Researcher: The surface this binder covers is mostly helical, with neighbouring loops and both ends of the target chain contributing. The target is methylated-DNA--[protein]-cysteine S-methyltransferase from a Bacteroidia bacterium, and the design is a minibinder of 81 residues.

The target sequence is: MFRLTEGIGGVRIGSLWLLCEVERGRIVSTQWSTTWEGDESESLRALYEAVRVDGRVAFPYVTLCGTSFQRRVWCAAMEIPYGSTKSYGAVAQGIGCRSAQAVGQALKQNRIYWFVPCHRIVQAKAGLGGYRPGISIKRDLLAFEACTS

The starting binder is: MNEGLSPAERAERRRRRAVRRLSRAIEELRREGSPDAAIFARYKERVARGELREVIYEFAQENDPKAQIRFFRTLGEALRP

Predicted starting complex, target first:
Amino acid sequence: MFRLTEGIGGVRIGSLWLLCEVERGRIVSTQWSTTWEGDESESLRALYEAVRVDGRVAFPYVTLCGTSFQRRVWCAAMEIPYGSTKSYGAVAQGIGCRSAQAVGQALKQNRIYWFVPCHRIVQAKAGLGGYRPGISIKRDLLAFEACTS
Amino acid sequence: MNEGLSPAERAERRRRRAVRRLSRAIEELRREGSPDAAIFARYKERVARGELREVIYEFAQENDPKAQIRFFRTLGEALRP
């Protein structure tokens, strides 16, 4: 079991920092940053590396606060491997939902960036779709994962 | 998708690559005089026996963050498609 350092810590992902608030051993919120000046958290780095190998490792370490439908969408996202993507429609189909739009709305409510990898859900045609922290971050994350996967 | 390889063949290739990368990491740890070399070697044997998923969870439970980072980085590079 990873013993996450309590409070706010950072983990470097590509050119960005992911700031994670840890409460009672779980990540409860996150924020992307370009200006973090603290040291990287060893425990978050260790978790990141393990989750990169198998995303399901993240389940005990994230707090998924939302409706039942939202949590189903976020859990489906967590099954998408590092360096891979799924369409909004494929995710909807996999959870028994007819609406790719509803999936997209649920993904906008995710606050646990990267560990719940909403950035890996993209449009079926050549487009990324949205990303609450900004589409440029989504593009950079996907490019980074493709290059390092 | 990996063209021409079955799921079983892809898993076997990834497993062999994992064993090779762990062997390299173990040699590096030995040169550093690190006790983690012996730890990695025991887990490598389990990976070689096909126990990769169990190894991932057990290593995370039983080892410190620096060992975890090195181990999972090594596996991450080996498990690329």

How do they fit together?

Modeller: All the structures and binding outcomes here are computational estimates, with no measurement behind them. The binder's third helix lies against the target's Phe2, Val53, Asp54 and Val57. Its fourth helix also meets Phe2 and follows the target from Glu42 to Ala50, while its tail reaches target Thr148 and Ser149.

Researcher: The first step puts glutamate in place of Arg53, in the binder's third helix. What happens?

Modeller: Computed binding goes down sharply. Arg53 forms a salt bridge with target Asp54, though it also sits near the positive target Arg56. Glutamate might suit Arg56, but it would face Asp54 with a like charge, and the variant has no reliable predicted placement. I infer that the salt bridge matters more. The starting design remains the baseline.

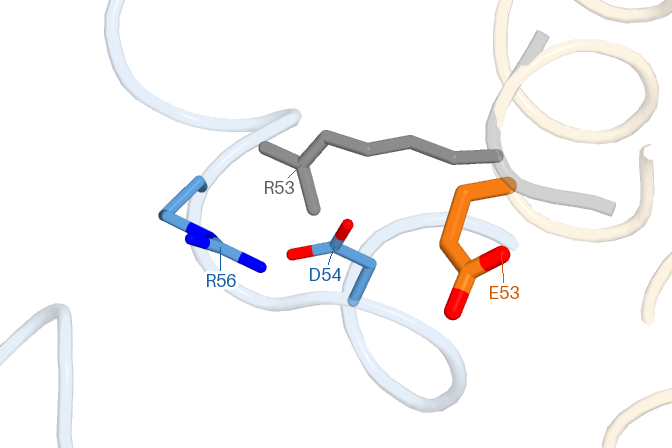
Glutamate (orange) in place of binder Arg53 (gray), overlaid on the earlier pose, with target Asp54 and Arg56 in blue. In every panel, a dashed line is a polar contact in that particular model; some don't hold up in repeat predictions, and the text doesn't count them.

Researcher: What about valine in place of Ala60, in the same helix?

Modeller: That is far inferior by the score. Alanine's methyl group rests against target Phe2, and with valine the prediction cannot settle on a binding arrangement. The branched side chain may need more room than this spot offers.

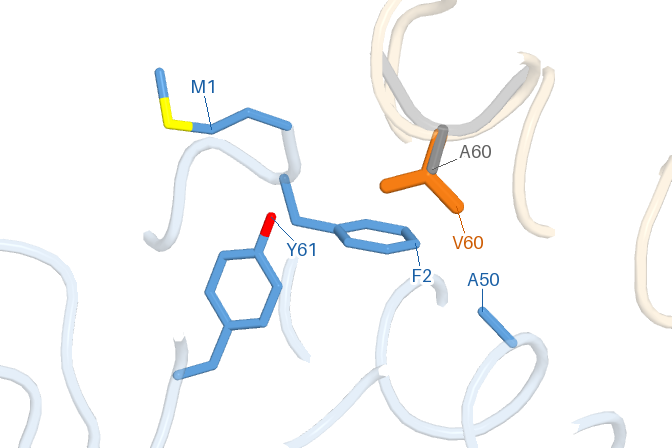
Valine in place of binder Ala60, overlaid on the earlier pose, with target Met1, Phe2, Ala50 and Tyr61.

Researcher: And arginine in place of Ala78, in the binder's fourth helix?

Modeller: Computed binding drops a long way. Ala78 has no consistent contact with the target, and the variant cannot be positioned with confidence, so the contacts do not explain the loss.

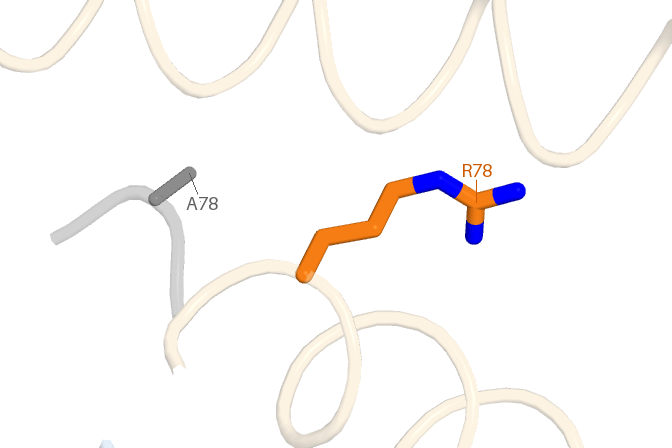
Arginine in place of binder Ala78, overlaid on the earlier pose.

Researcher: How does leucine in place of Arg14, in the binder's first helix, fare?

Modeller: It is far superior by the score and becomes the baseline. Arg14 has no lasting target contact, and leucine only grazes target Val53. Elsewhere, binder Leu79 gains packing against target Arg52. Such a light touch seems too little to account for the gain. Perhaps exchanging a long, charged side chain for a nonpolar one helps the binder's helices settle against this surface.

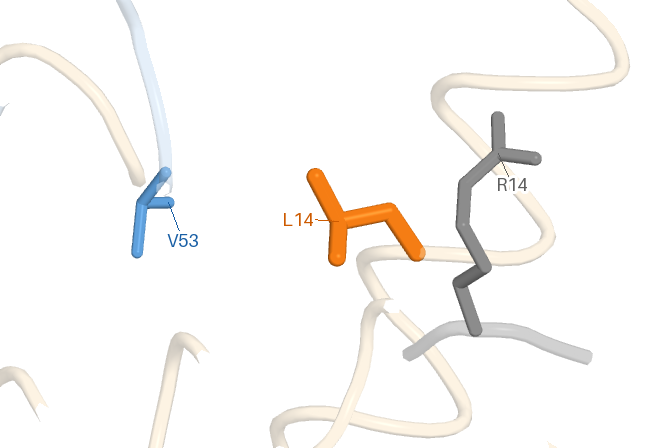
Leucine in place of binder Arg14, with target Val53.

Researcher: With Leu14 carried forward, what does alanine in place of Arg73 do in the fourth helix?

Modeller: Computed binding goes down, so arginine stays. Arg73 lies against target Glu49 and makes a salt bridge with it, despite the nearby positive charge of target Arg45. Alanine still touches Glu49 but cannot pair with its charge, and binder Ile56 also loses contact with target Val53. The missing salt bridge is a likely cause.

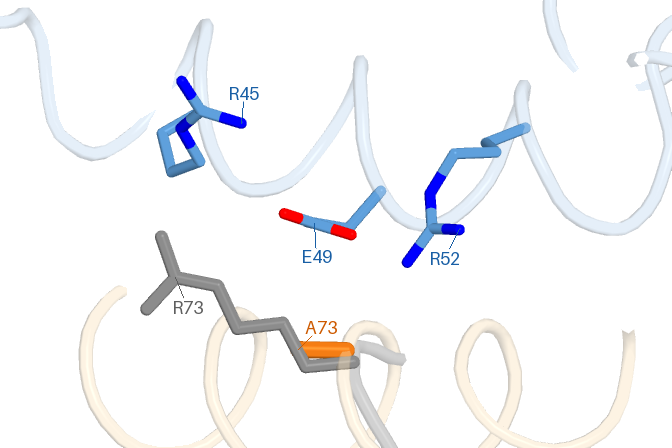
Alanine in place of binder Arg73, with target Arg45, Glu49 and Arg52.

Researcher: What does glutamate in place of Arg53 give on this baseline?

Modeller: It is again far inferior by the score. The arginine that pairs with target Asp54 is gone, and no dependable pose emerges. Having Leu14 in the binder apparently cannot make up for this charge reversal.

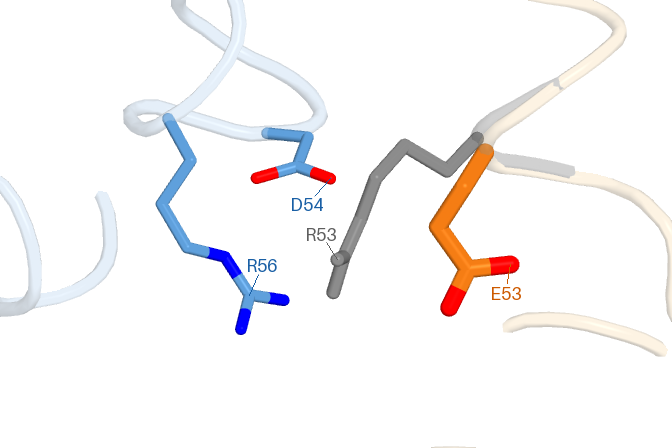
Glutamate in place of binder Arg53, overlaid on the earlier pose, with target Asp54 and Arg56.

Researcher: And tryptophan in place of Leu75, in the binder's fourth helix?

Modeller: Computed binding falls steeply. Leu75 only brushes target Val53. A larger nonpolar side chain could in principle extend that contact, but tryptophan leaves the binder's placement uncertain. Its broad, rigid ring may not fit between the helices.

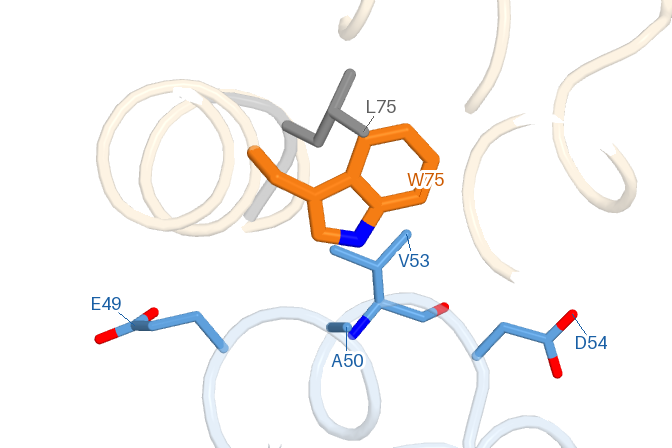
Tryptophan in place of binder Leu75, overlaid on the earlier pose, with target Glu49, Ala50, Val53 and Asp54.

Researcher: How does arginine in place of Ala78 fare now that the binder has Leu14?

Modeller: It is far inferior to the baseline by the score. As before, the alanine has no regular partner on the target and the variant has no trustworthy pose. The trouble could lie within the binder, though the contacts cannot show that.

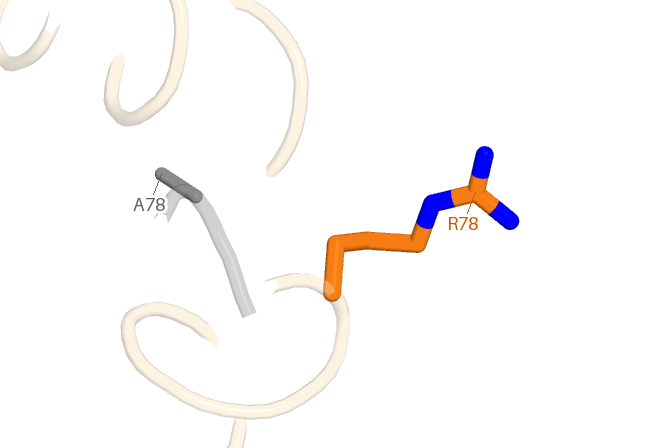
Arginine in place of binder Ala78, superimposed on the earlier pose.

Researcher: This step puts asparagine in place of Leu79, at the end of the fourth helix. What follows?

Modeller: Computed binding goes down. Leu79 nestles against target Arg52, Tyr82 and Ser149, whereas asparagine keeps no steady contact. Binder Tyr57 picks up target Phe2, but binder Gln68 and Ile69 lose their packing on target Phe2 and Glu42, respectively. Leucine probably suits the aromatic ring and the arginine's hydrocarbon stem better than a small polar amide does.

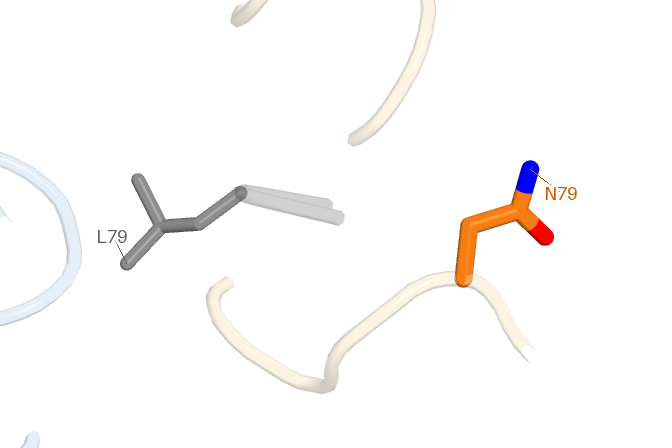
Asparagine in place of binder Leu79, with the old binder overlaid on the new pose.

Researcher: What about leucine in place of Tyr57, in the binder's third helix?

Modeller: By the score, it is far inferior. Tyr57 lies against target Val57, and its backbone forms a hydrogen bond with the backbone of target Met1. Leucine makes only glancing contact with either. Since leucine has the same backbone groups, I infer that the tyrosine side chain helps hold the chains where that bond can form.

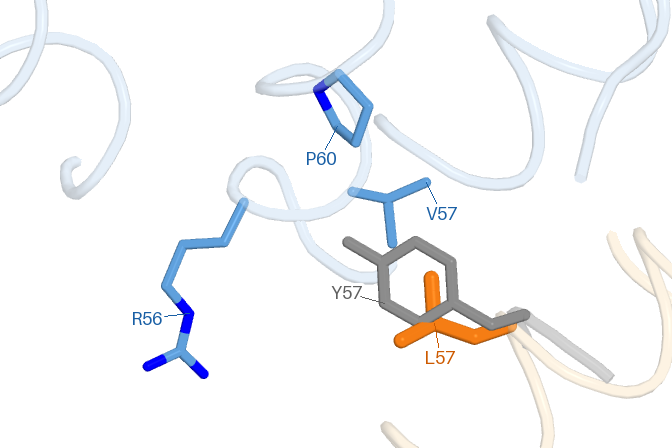
Leucine in place of binder Tyr57, with target Arg56, Val57 and Pro60.

Researcher: And methionine in place of Gln68, in the binder's fourth helix?

Modeller: Computed binding goes down a great deal. Gln68 sits against target Phe2 and Ala46. Those nonpolar neighbours would seem to suit methionine, yet the variant has no convincing bound arrangement. The contacts leave this unexplained.

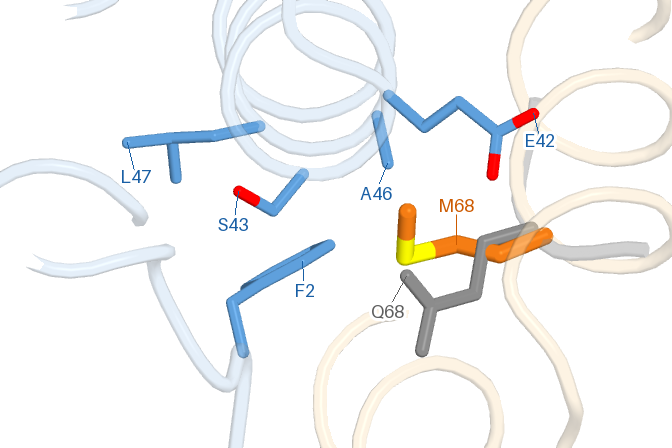
Methionine in place of binder Gln68, overlaid on the earlier pose, with target Phe2, Glu42, Ser43, Ala46 and Leu47.

Researcher: What comes of tyrosine in place of Gln61, in the binder's third helix?

Modeller: The variant is far inferior by the score. Glutamine just skims target Met1, while tyrosine packs against it. That fuller contact gives no reason for the decline, and it shows that touching more of the target need not improve predicted binding.

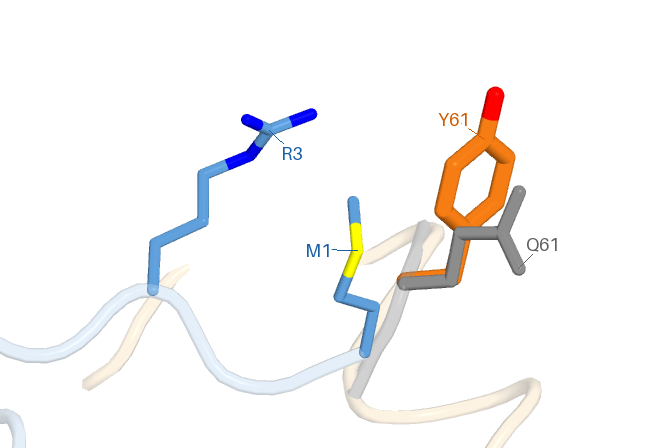
Tyrosine in place of binder Gln61, with target Met1 and Arg3.

Researcher: Next door on the binder, what about leucine in place of Ala60?

Modeller: Computed binding drops heavily. Alanine fits against target Phe2, but leucine, like valine earlier, leaves the pose unresolved. Leucine is comfortable in helices, so excess size is a more plausible shared cause than valine's weaker preference for them.

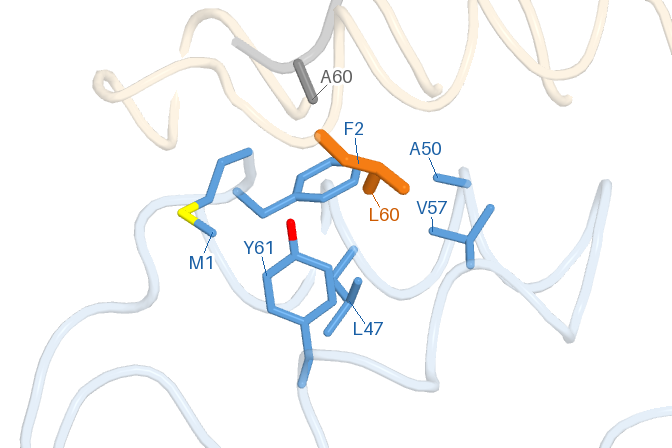
Leucine in place of binder Ala60, overlaid on the earlier pose, with target Met1, Phe2, Leu47, Ala50, Val57 and Tyr61.

Researcher: And serine in place of Asp64, in the loop between the binder's third and fourth helices?

Modeller: Computed binding goes up, and Ser64 joins Leu14 in the baseline. Neither aspartate nor serine holds a contact with the target. Binder Ile56 loses its packing on target Val53, binder Gln68 loses target Phe2, and binder Arg80 gives up a hydrogen bond to the backbone of target Cys147. Those losses do not explain a gain. Serine may suit the turn, or shedding a negative charge may help near an acidic stretch of the target, but both are conjecture.

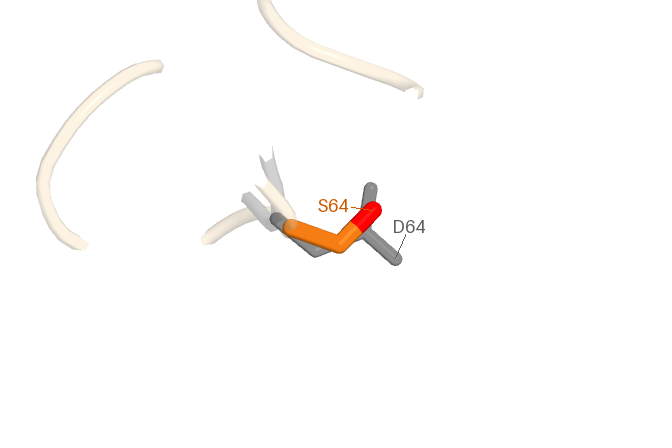
Serine in place of binder Asp64.

Researcher: With Leu14 and Ser64 both in the binder, what does arginine in place of Ala78 do?

Modeller: Once more it is far inferior by the score. Ala78 still makes no persistent target contact, and arginine still leaves the placement in doubt. The same result on three backgrounds suggests that this position tolerates arginine's bulk or charge poorly.

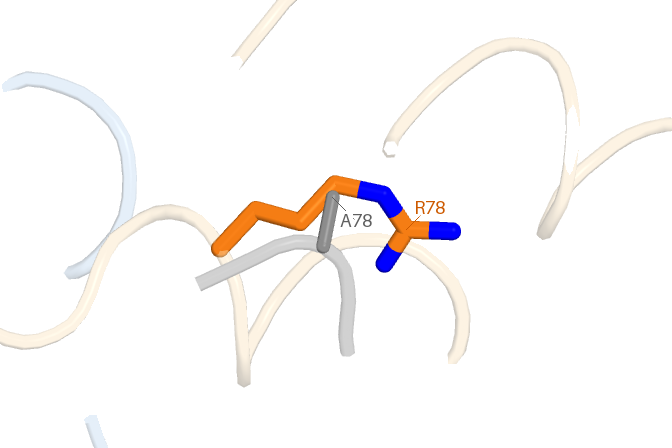
Arginine in place of binder Ala78, shown on the earlier pose.

Researcher: What about methionine in place of Glu77, also in the fourth helix?

Modeller: Computed binding is essentially unchanged, and the baseline keeps glutamate. Glu77 is only just in reach of target Arg52, and methionine makes no stable contact. That marginal interaction seems to contribute little.

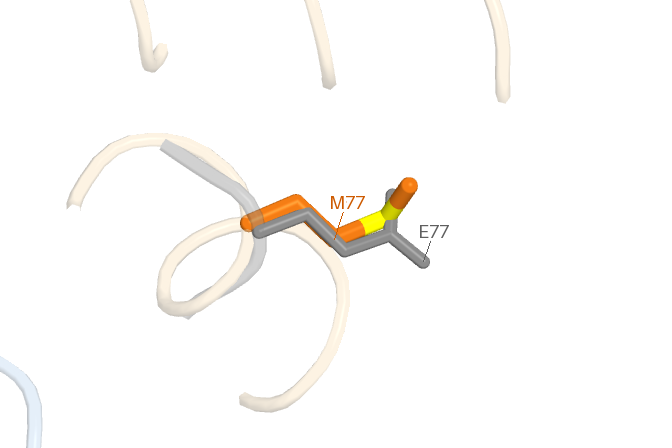
Methionine in place of binder Glu77.

Researcher: Which design comes out best overall?

Modeller: The one with leucine in place of Arg14 and serine in place of Asp64. It is far superior to the start by the score, and its interface is predicted with confidence.

Its sequence is: MNEGLSPAERAERLRRRAVRRLSRAIEELRREGSPDAAIFARYKERVARGELREVIYEFAQENSPKAQIRFFRTLGEALRP

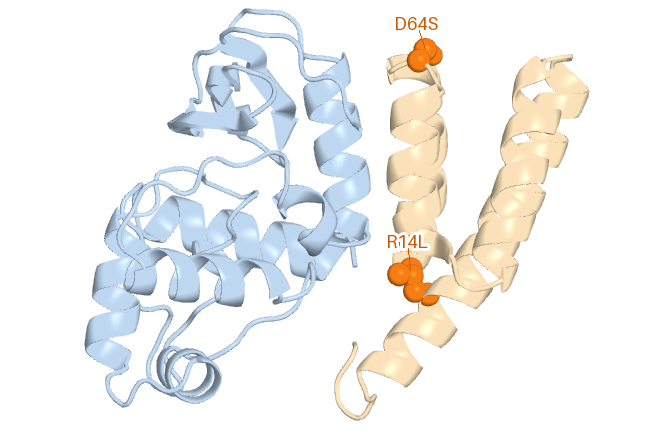
The whole final complex, with the target pale blue, the binder pale orange, and binder Leu14 and Ser64 as orange spheres.

Researcher: So what does this target want from a binder?

Modeller: The predictions favor closely fitted nonpolar packing flanked by salt bridges. On the binder, that means positive Arg53 and Arg73 facing target Asp54 and Glu49, aromatic Tyr57 against target Val57 and Pro60, small Ala60 against target Phe2, and nonpolar Leu79 against target Arg52, Tyr82 and Ser149. They also favor keeping binder Gln68 by target Ala46 and binder Leu75 by target Val53. The binder's Ile56, Pro65, Lys66, Ile69, Phe72 and Arg80 complete the modelled interface, although no step tests them.

Outside the main contacts, the predictions prefer leucine at binder position 14 and serine at 64, and they disfavor arginine at 78. Along the binder's contact face, they argue against reversing the charge at 53, trimming 73 to alanine, trading the ring at 57 for leucine or putting polar asparagine at 79. Added bulk or hydrophobicity also calls for caution: valine or leucine at 60, tyrosine at 61, methionine at 68 and tryptophan at 75 each lower computed binding sharply.